Antibody variable domains against the molybdopterin synthase sulfur carrier subunit from Bacteroidota

Target: MKVCVKYFGMIAESAGKIEEVLELEQGLSIKELKDQQLKKYQIRDAESVQIAVNQNLDNEVELKDGDEVAFLPPFAGG

Starting antibody, numbered sequentially along each chain: VH: QVQLQQPGSELVRPGASVKLSCKASGYDFTDTWLHWVKQRPGQGLEWIGNIFPGLALKNYNEKFKRKATLTVDTSSNTAYMELSSLTSEDSAVYFCTVEALKYWGQGTSVTVSS VL: DVVMTQTPLSLPVSLGDQASISCRSSQSLDDSDGGRSLHWYLQKPGQSPKLLIYKVSNRASGVPDRFSGSGSGTDFTLKISRVEAEDLGVYFCSQTFKNTYTFGGGTKLEIK

This is the structural model for those sequences.
Amino acid sequence: MKVCVKYFGMIAESAGKIEEVLELEQGLSIKELKDQQLKKYQIRDAESVQIAVNQNLDNEVELKDGDEVAFLPPFAGG
Amino acid sequence: QVQLQQPGSELVRPGASVKLSCKASGYDFTDTWLHWVKQRPGQGLEWIGNIFPGLALKNYNEKFKRKATLTVDTSSNTAYMELSSLTSEDSAVYFCTVEALKYWGQGTSVTVSS
Amino acid sequence: DVVMTQTPLSLPVSLGDQASISCRSSQSLDDSDGGRSLHWYLQKPGQSPKLLIYKVSNRASGVPDRFSGSGSGTDFTLKISRVEAEDLGVYFCSQTFKNTYTFGGGTKLEIK
Repeated sequence: MKVCVKYFGMIAESAGKIEEVLELEQGLSIKELKDQQLKKYQIRDAESVQIAVNQNLDNEVELKDGDEVAFLPPFAGG
Repeated sequence: QVQLQQPGSELVRPGASVKLSCKASGYDFTDTWLHWVKQRPGQGLEWIGNIFPGLALKNYNEKFKRKATLTVDTSSNTAYMELSSLTSEDSAVYFCTVEALKYWGQGTSVTVSS
Repeated sequence: DVVMTQTPLSLPVSLGDQASISCRSSQSLDDSDGGRSLHWYLQKPGQSPKLLIYKVSNRASGVPDRFSGSGSGTDFTLKISRVEAEDLGVYFCSQTFKNTYTFGGGTKLEIK
């Protein structure tokens, strides 16, 4: 499945890009995607990063083909 | 330097609505969560909610979900909070604040008076 | 929602005294947003709150070293080693858990 990932604030600076399209295995969770991208770009304080899927922060659903995933700066960060 | 400019006071009638403004400068408005906090006289602070201006993405404290509406105008770097169906319980100082509640506006004192 | 309980409500002191303010959360903050998401603020009369301590023990820029924070789990403490007149006001703790802030009820630090 393909998802569009967007990075905001210092997350975008660490990633060196503001967006990318990822080809993912079917059934990859939002948490798994978050963890892999934060590790890939060596982003510290990973638990404070907020994830929005299709502009919704309630991320209990499975990722689907064509989803937009936003990596947002933390509430508690500067 | 980060600045959040709020009007000093608003006098409103019960049952009406008021739209409070928070004009931001000195940081990247679209990439920073902006929060609203209520403080009634002699009482503590209550977090109302926040907005991420770049996506207009909002979170509300459940207590305020039917009271407050958060919006932004990114062309003017201004955040707004509209309070509806005003009662005396809504008389308070309302702050906007950013960077995990590090930088605060001076607050707007809302007085609901018949 | 996480409930934050602050004690005491009022703390009368003499200048130069040590002051200690307690904040207790209804749930452990070890797994809060960003981990240990417990912060302390001072609000002086007629002013907006100002951040003093973030993530339990880190002093914000410009905050004197007479302020210290400690704690873990559900129990947290702010200490002021030698109270000065500029320290008077209301102290609030706060936490962030599941994208929601909650505050303690405040502790008024005042002169005896």

The structures here are modelled, so every effect on binding is a prediction rather than a measurement.

The first design combines heavy W33→F, heavy L57→F and light T96→V, and computed binding goes down sharply. Originally, heavy W33 rests against target L72 and F75 and hydrogen-bonds to the P73 backbone, heavy L57 meets target Q55 and L57, and light T96 touches target F75. Phenylalanine lacks tryptophan's hydrogen-bonding ring NH, but the variant has no reliable pose to show which swap matters.

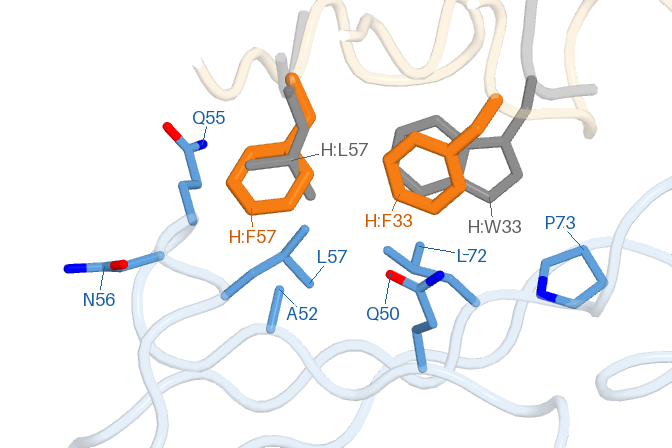
Heavy L57→F and W33→F near target Q55, L57, L72 and P73, with old side chains gray, new ones orange and target residues blue. In every panel, a dashed line is a polar contact in that particular model; the description keeps to bonds found in a majority of the models.

With light D31→L, G35→I and N99→R, the modelled interface improves. Light N99 hydrogen-bonds to target Q50 and touches F75. The longer, positive arginine gives up that bond, keeps F75, and reaches target L57 and a salt bridge with D58. That plausibly explains the gain, since the other two positions make no lasting contact, though no swap is isolated. This becomes the best design so far, the base for further swaps.

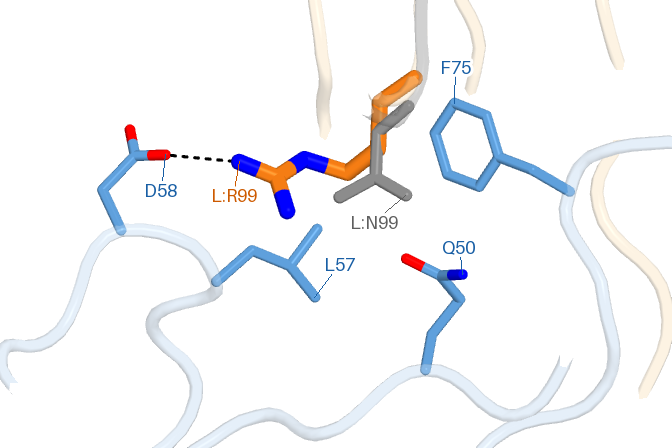
Light N99→R beside target Q50, L57, D58 and F75.

Heavy D31→L and A100→Y, together with light D33→E and Y101→F, come out far behind in the prediction. Beforehand, heavy D31 and light Y101 hydrogen-bond to the target backbone at G9 and F75 respectively, heavy A100 sits against target A76 and G77, and light D33 grazes target E47. Removing polar groups could cost those bonds, but no dependable pose emerges to confirm it.

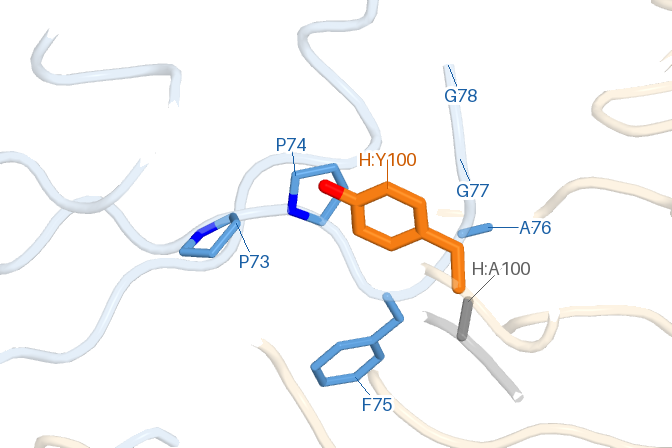
Heavy A100→Y beside the target stretch from P73 to G78.

Heavy D31→Y and F52→L with light T96→I and R99→K are predicted to be strongly deleterious. Leucine replaces the ring that heavy F52 lays against target F8, L72 and P73, while lysine keeps the charge facing target D58 but shortens the reach. The model cannot place this variant reliably, so blame stays shared.

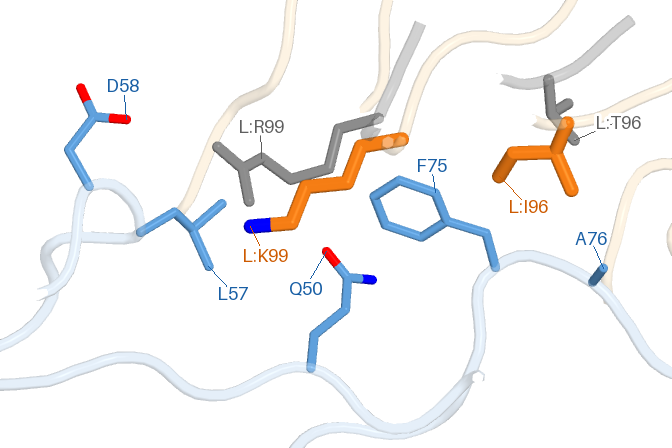
Light R99→K and T96→I near target Q50, D58, F75 and A76.

Heavy L57→F alone sends computed binding far down. The leucine lies against target Q55, and with phenylalanine the complex has no convincing pose. I infer that a bulky, rigid ring fits poorly here, which could be enough to explain the first design too.

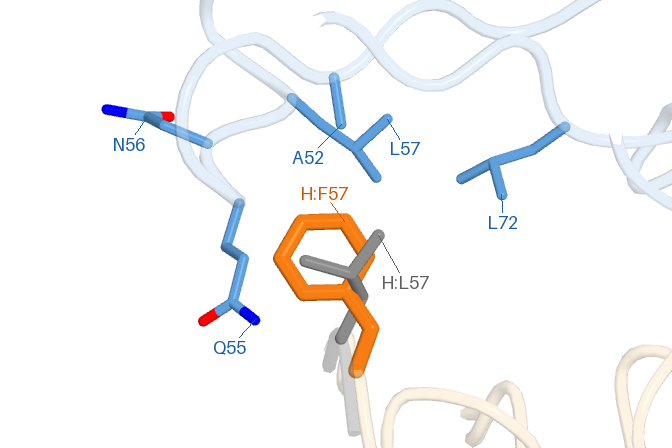
Heavy L57→F near target A52, Q55, L57 and L72.

For heavy W33→L, heavy L57→I and light D33→L, the modelled interface deteriorates badly. Leucine cannot reproduce heavy W33's bond to the target P73 backbone or its broad face against F75, and isoleucine moves a branch closer to the backbone opposite target Q55. Either could hurt, but there is no trustworthy pose to inspect.

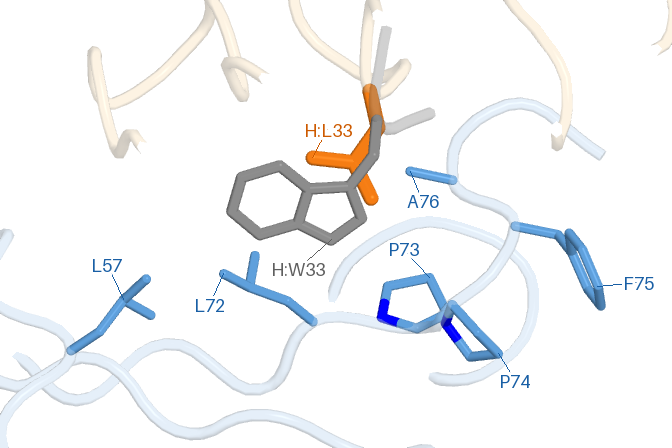
Heavy W33→L near target L72, P73 and F75.

The design with heavy N50→Q, heavy N59→Y and light R99→Y comes out behind in the prediction. Heavy Y59 trades contact with target F75 for a hydrogen bond to the target L57 backbone, and heavy Q50 only brushes F75. Light Y99 keeps target L57 and F75 but, being uncharged, loses the D58 salt bridge. Heavy W33 also loses its bond to target P73, and together the losses seem to outweigh the gain.

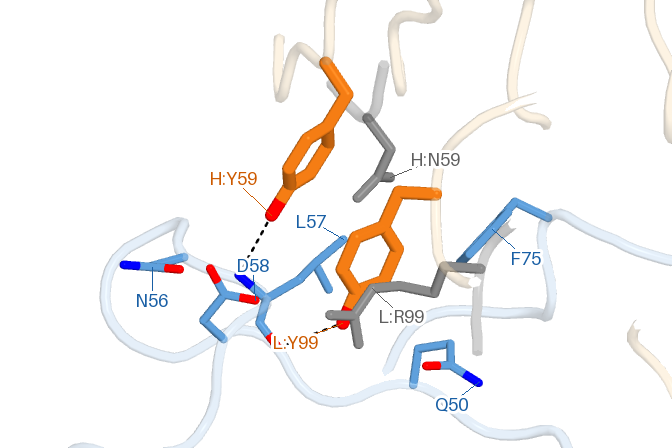
Light R99→Y and heavy N59→Y near target L57, D58 and F75.

Computed binding goes up with heavy G54→A and A100→K plus light L31→N and S37→N. The methyl of heavy A54 finds target F8, and heavy K100 extends the alanine's contact with target A76 and G77 to the whole tail from P74 to G78. Light N31 now meets target E47, while light N37 skims the tail. The added coverage probably helps, and all four swaps carry forward.

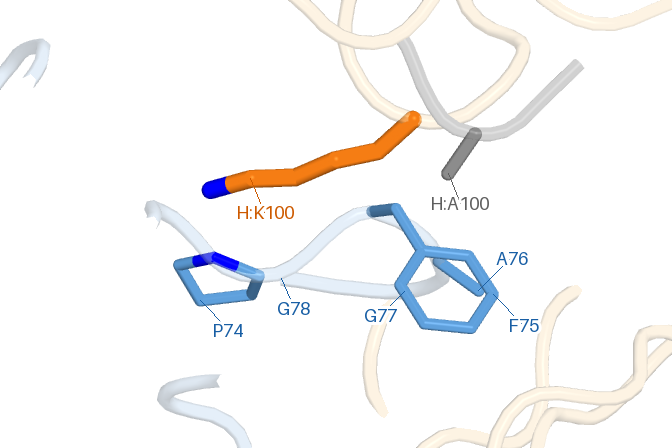
Heavy A100→K along target P74 to G78.

Next come heavy F52→D, L55→K and K58→F with light K55→Y, which are predicted to be highly deleterious. Charges replace heavy F52 and L55, both hydrophobic partners of target F8, and tyrosine cannot keep light K55's salt bridge with target D45. Both are chemically unpromising changes, though no credible pose remains to tell them apart.

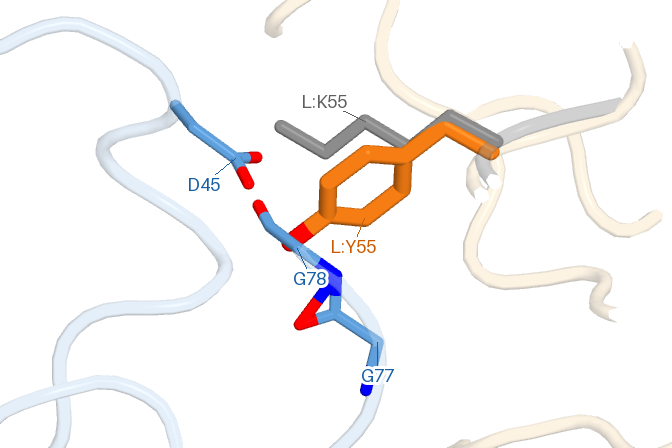
Light K55→Y, laid onto the earlier design's pose, near target D45, G77 and G78.

On its own, heavy E99→N is predicted to be neutral. Neither side chain holds a contact with the target, and light H39 slipping away from target G77 makes no evident difference. The glutamate stays.

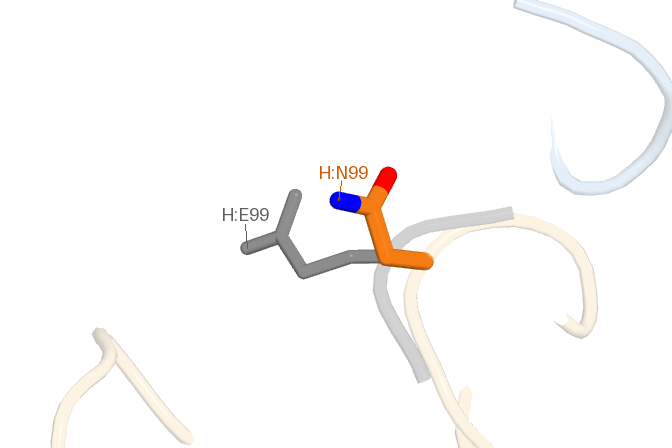
Heavy E99→N, with no target residue close enough to draw.

Combining heavy D31→T and F52→Y with light N31→H and T96→K puts the design far behind in the prediction. Tyrosine adds a hydroxyl where heavy F52 meets target F8, L72 and P73, and lysine brings length and charge where light T96 meets target A76. Heavy D31's bond to target G9 is also at risk. Without a reliable pose, these remain suspicions.

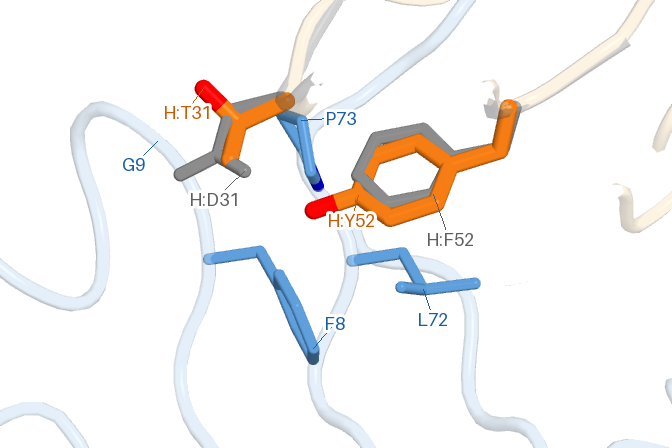
Heavy F52→Y and D31→T, laid onto the earlier design's pose, near target F8, G9, L72 and P73.

The modelled interface deteriorates with heavy L55→P and N59→R plus light K55→T and Y101→A. Heavy R59 gains a hydrogen bond to target Q50, and light A101 touches target F75. However, light T55 loses the salt bridge with target D45, and although heavy P55 still meets target F8, heavy D31 and A54 no longer do. Those losses may dominate.

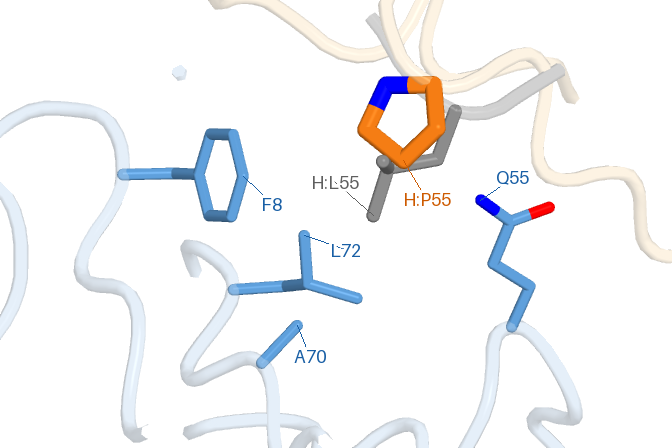
Heavy L55→P near target F8, Q55, A70 and L72.

Light Y101→V by itself is predicted to be beneficial. The tyrosine only grazes target A76 and G77, and valine only grazes F75, so the explanation probably lies elsewhere. Heavy L57 gains target L72, and light D33 forms hydrogen bonds with target R44 and D45. Removing the ring may let the partners settle differently. Valine joins the best design so far.

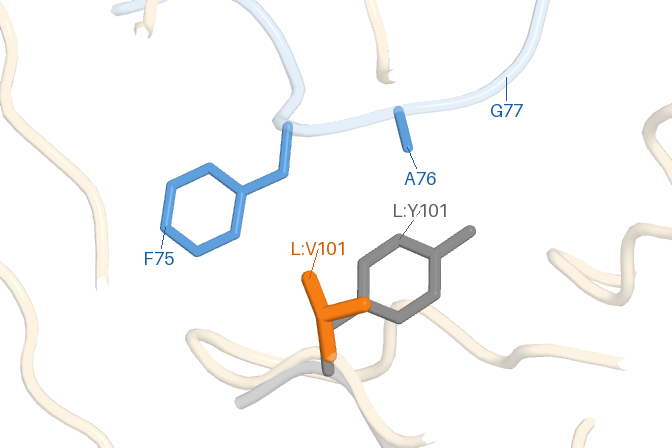
Light Y101→V near target F75, A76 and G77.

With heavy L57→A and N59→L and light N31→F and R99→L, computed binding drops steeply. Light L99 retains only target Q50, losing F75, the backbone bond to L57 and the D58 salt bridge. Light F31 cannot keep the asparagine's bond to target D45, and neighbouring light S32 and D33 lose bonds too. Heavy A57 covers less than leucine did, but the polar losses look the likelier cause.

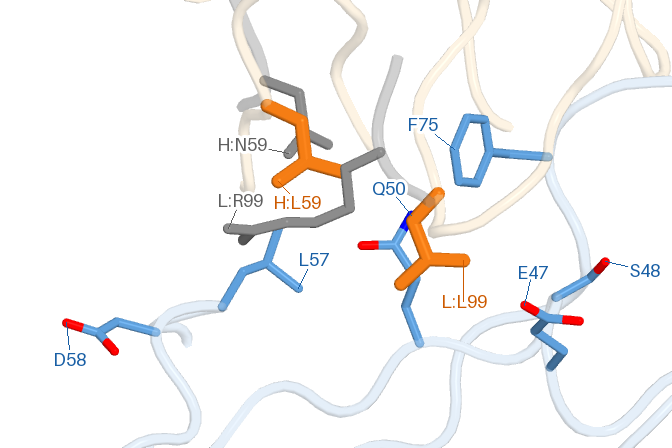
Light R99→L and heavy N59→L near target Q50, L57, D58 and F75.

Heavy T32→D, L57→A, K58→I and L101→M come out ahead in the prediction. Heavy A57 gives up target A52, Q55 and L72 while keeping L57, and the other new residues make only glancing contact. Meanwhile heavy L55 shifts from target F8 to L72, heavy W47 reaches target F75, and light R99 hydrogen-bonds to target Q50. This rearrangement may be the benefit, and it shows that alanine is tolerated at heavy 57. All four swaps are kept.

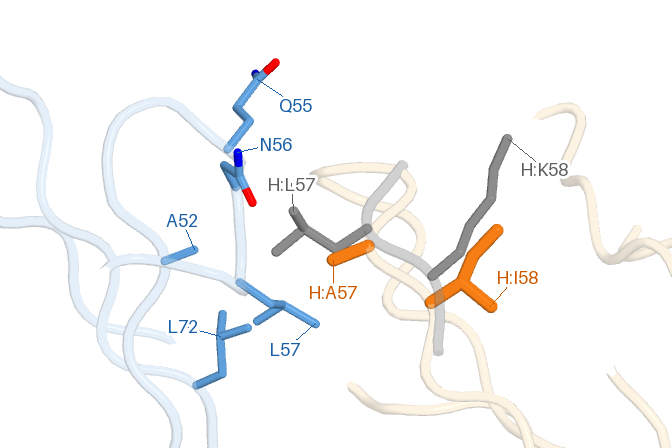
Heavy L57→A and K58→I near target A52, Q55, L57 and L72.

Computed binding holds level with heavy K100→Q and light I35→V, R36→T and V101→I. Heavy Q100 keeps target A76 but loses G77, light V35 still meets target R44 and D45, and light I101 sits more firmly against target F75. Light S32 and R99 each shed a hydrogen bond. Lysine's charge at heavy 100 seems dispensable, but none of these swaps is adopted.

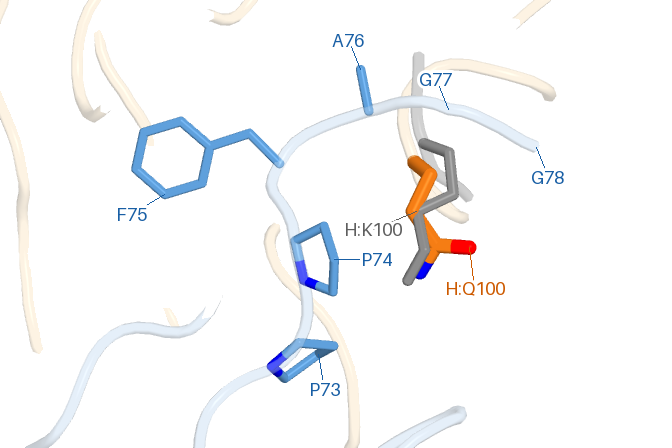
Heavy K100→Q beside target P73 to G78.

Heavy A56→S, heavy E99→N and light R36→T are predicted to be neutral. None of these positions engages the target before or after, and contacts with target F75 merely reshuffle elsewhere. The best design so far is unchanged.

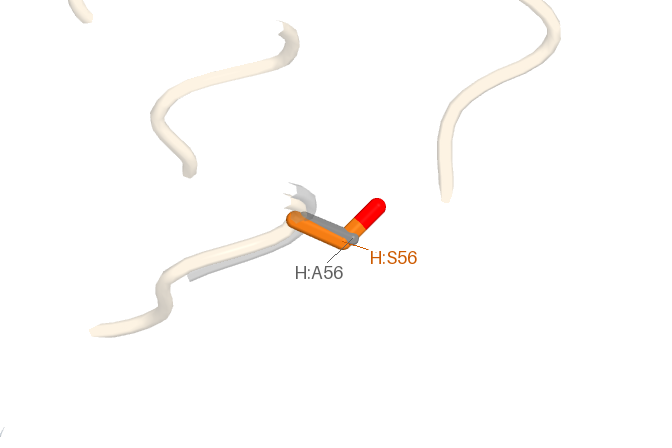
Heavy A56→S, with no target residue near enough to show.

Heavy W33→N with light S32→K, I35→N and H39→M makes the modelled interface deteriorate severely. Heavy N33 loses the bond to target P73 and only skims the surface that tryptophan covers. Light K32 loses the serine's bonds to target E47, and light N31, D33 and N37 lose hydrogen bonds as well. Both the hydrophobic centre and the polar edge appear to suffer.

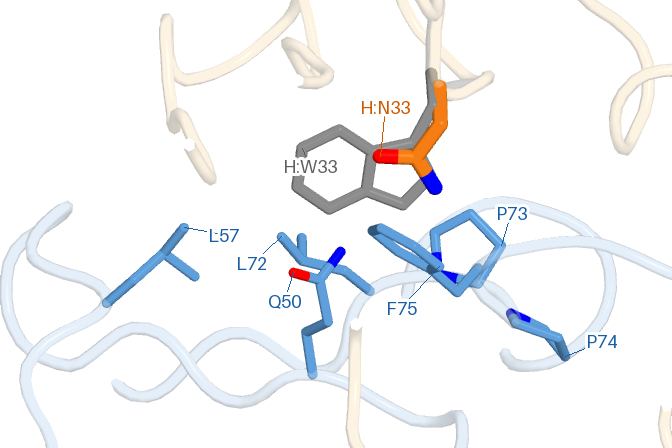
Heavy W33→N near target Q50, L72, P73 and F75.

The overall best is the design that adds heavy T32→D, L57→A, K58→I and L101→M. It also carries heavy G54→A and A100→K and light D31→N, G35→I, S37→N, N99→R and Y101→V, and comes out far ahead of the start in the prediction.

Its sequence: VH: QVQLQQPGSELVRPGASVKLSCKASGYDFTDDWLHWVKQRPGQGLEWIGNIFPALAAINYNEKFKRKATLTVDTSSNTAYMELSSLTSEDSAVYFCTVEKMKYWGQGTSVTVSS VL: DVVMTQTPLSLPVSLGDQASISCRSSQSLDNSDGIRNLHWYLQKPGQSPKLLIYKVSNRASGVPDRFSGSGSGTDFTLKISRVEAEDLGVYFCSQTFKRTVTFGGGTKLEIK

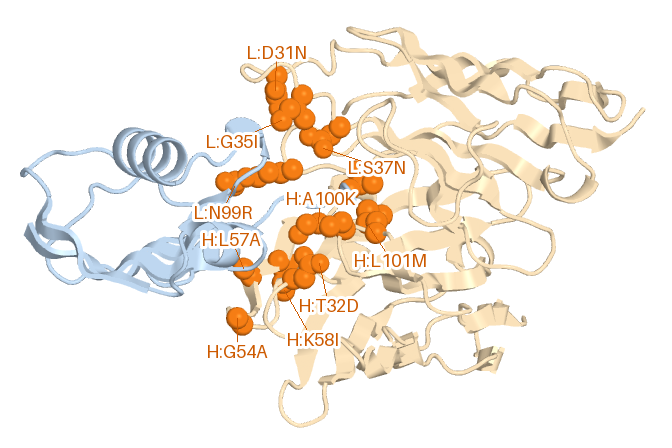
The whole final complex, target pale blue and antibody pale orange, with side chains that differ from the start as orange spheres.

The predictions favor aromatic cover for the target's hydrophobic patch: heavy W33 against L72, P73 and F75, with its backbone hydrogen bond, and heavy F52 against F8, L72 and P73. Every design replacing either falls far behind, though always alongside other swaps. Heavy D31 holds the target G9 backbone, and heavy 100 accommodates a long, flexible side chain along the target's tail.

Around that centre, they favor polar partners. Light K55 pairs with target D45, and light N31, S32, D33 and N37 hydrogen-bond along target R44 to S48. Arginine suits light 99, where it ends up engaging target Q50 and F75 rather than D58.

The clearest lessons, from single swaps, are to avoid phenylalanine at heavy 57 and to prefer valine over tyrosine at light 101. Less directly, the predictions discourage charges facing target F8 and hydrophobic replacements for the light chain's hydrogen-bonding residues.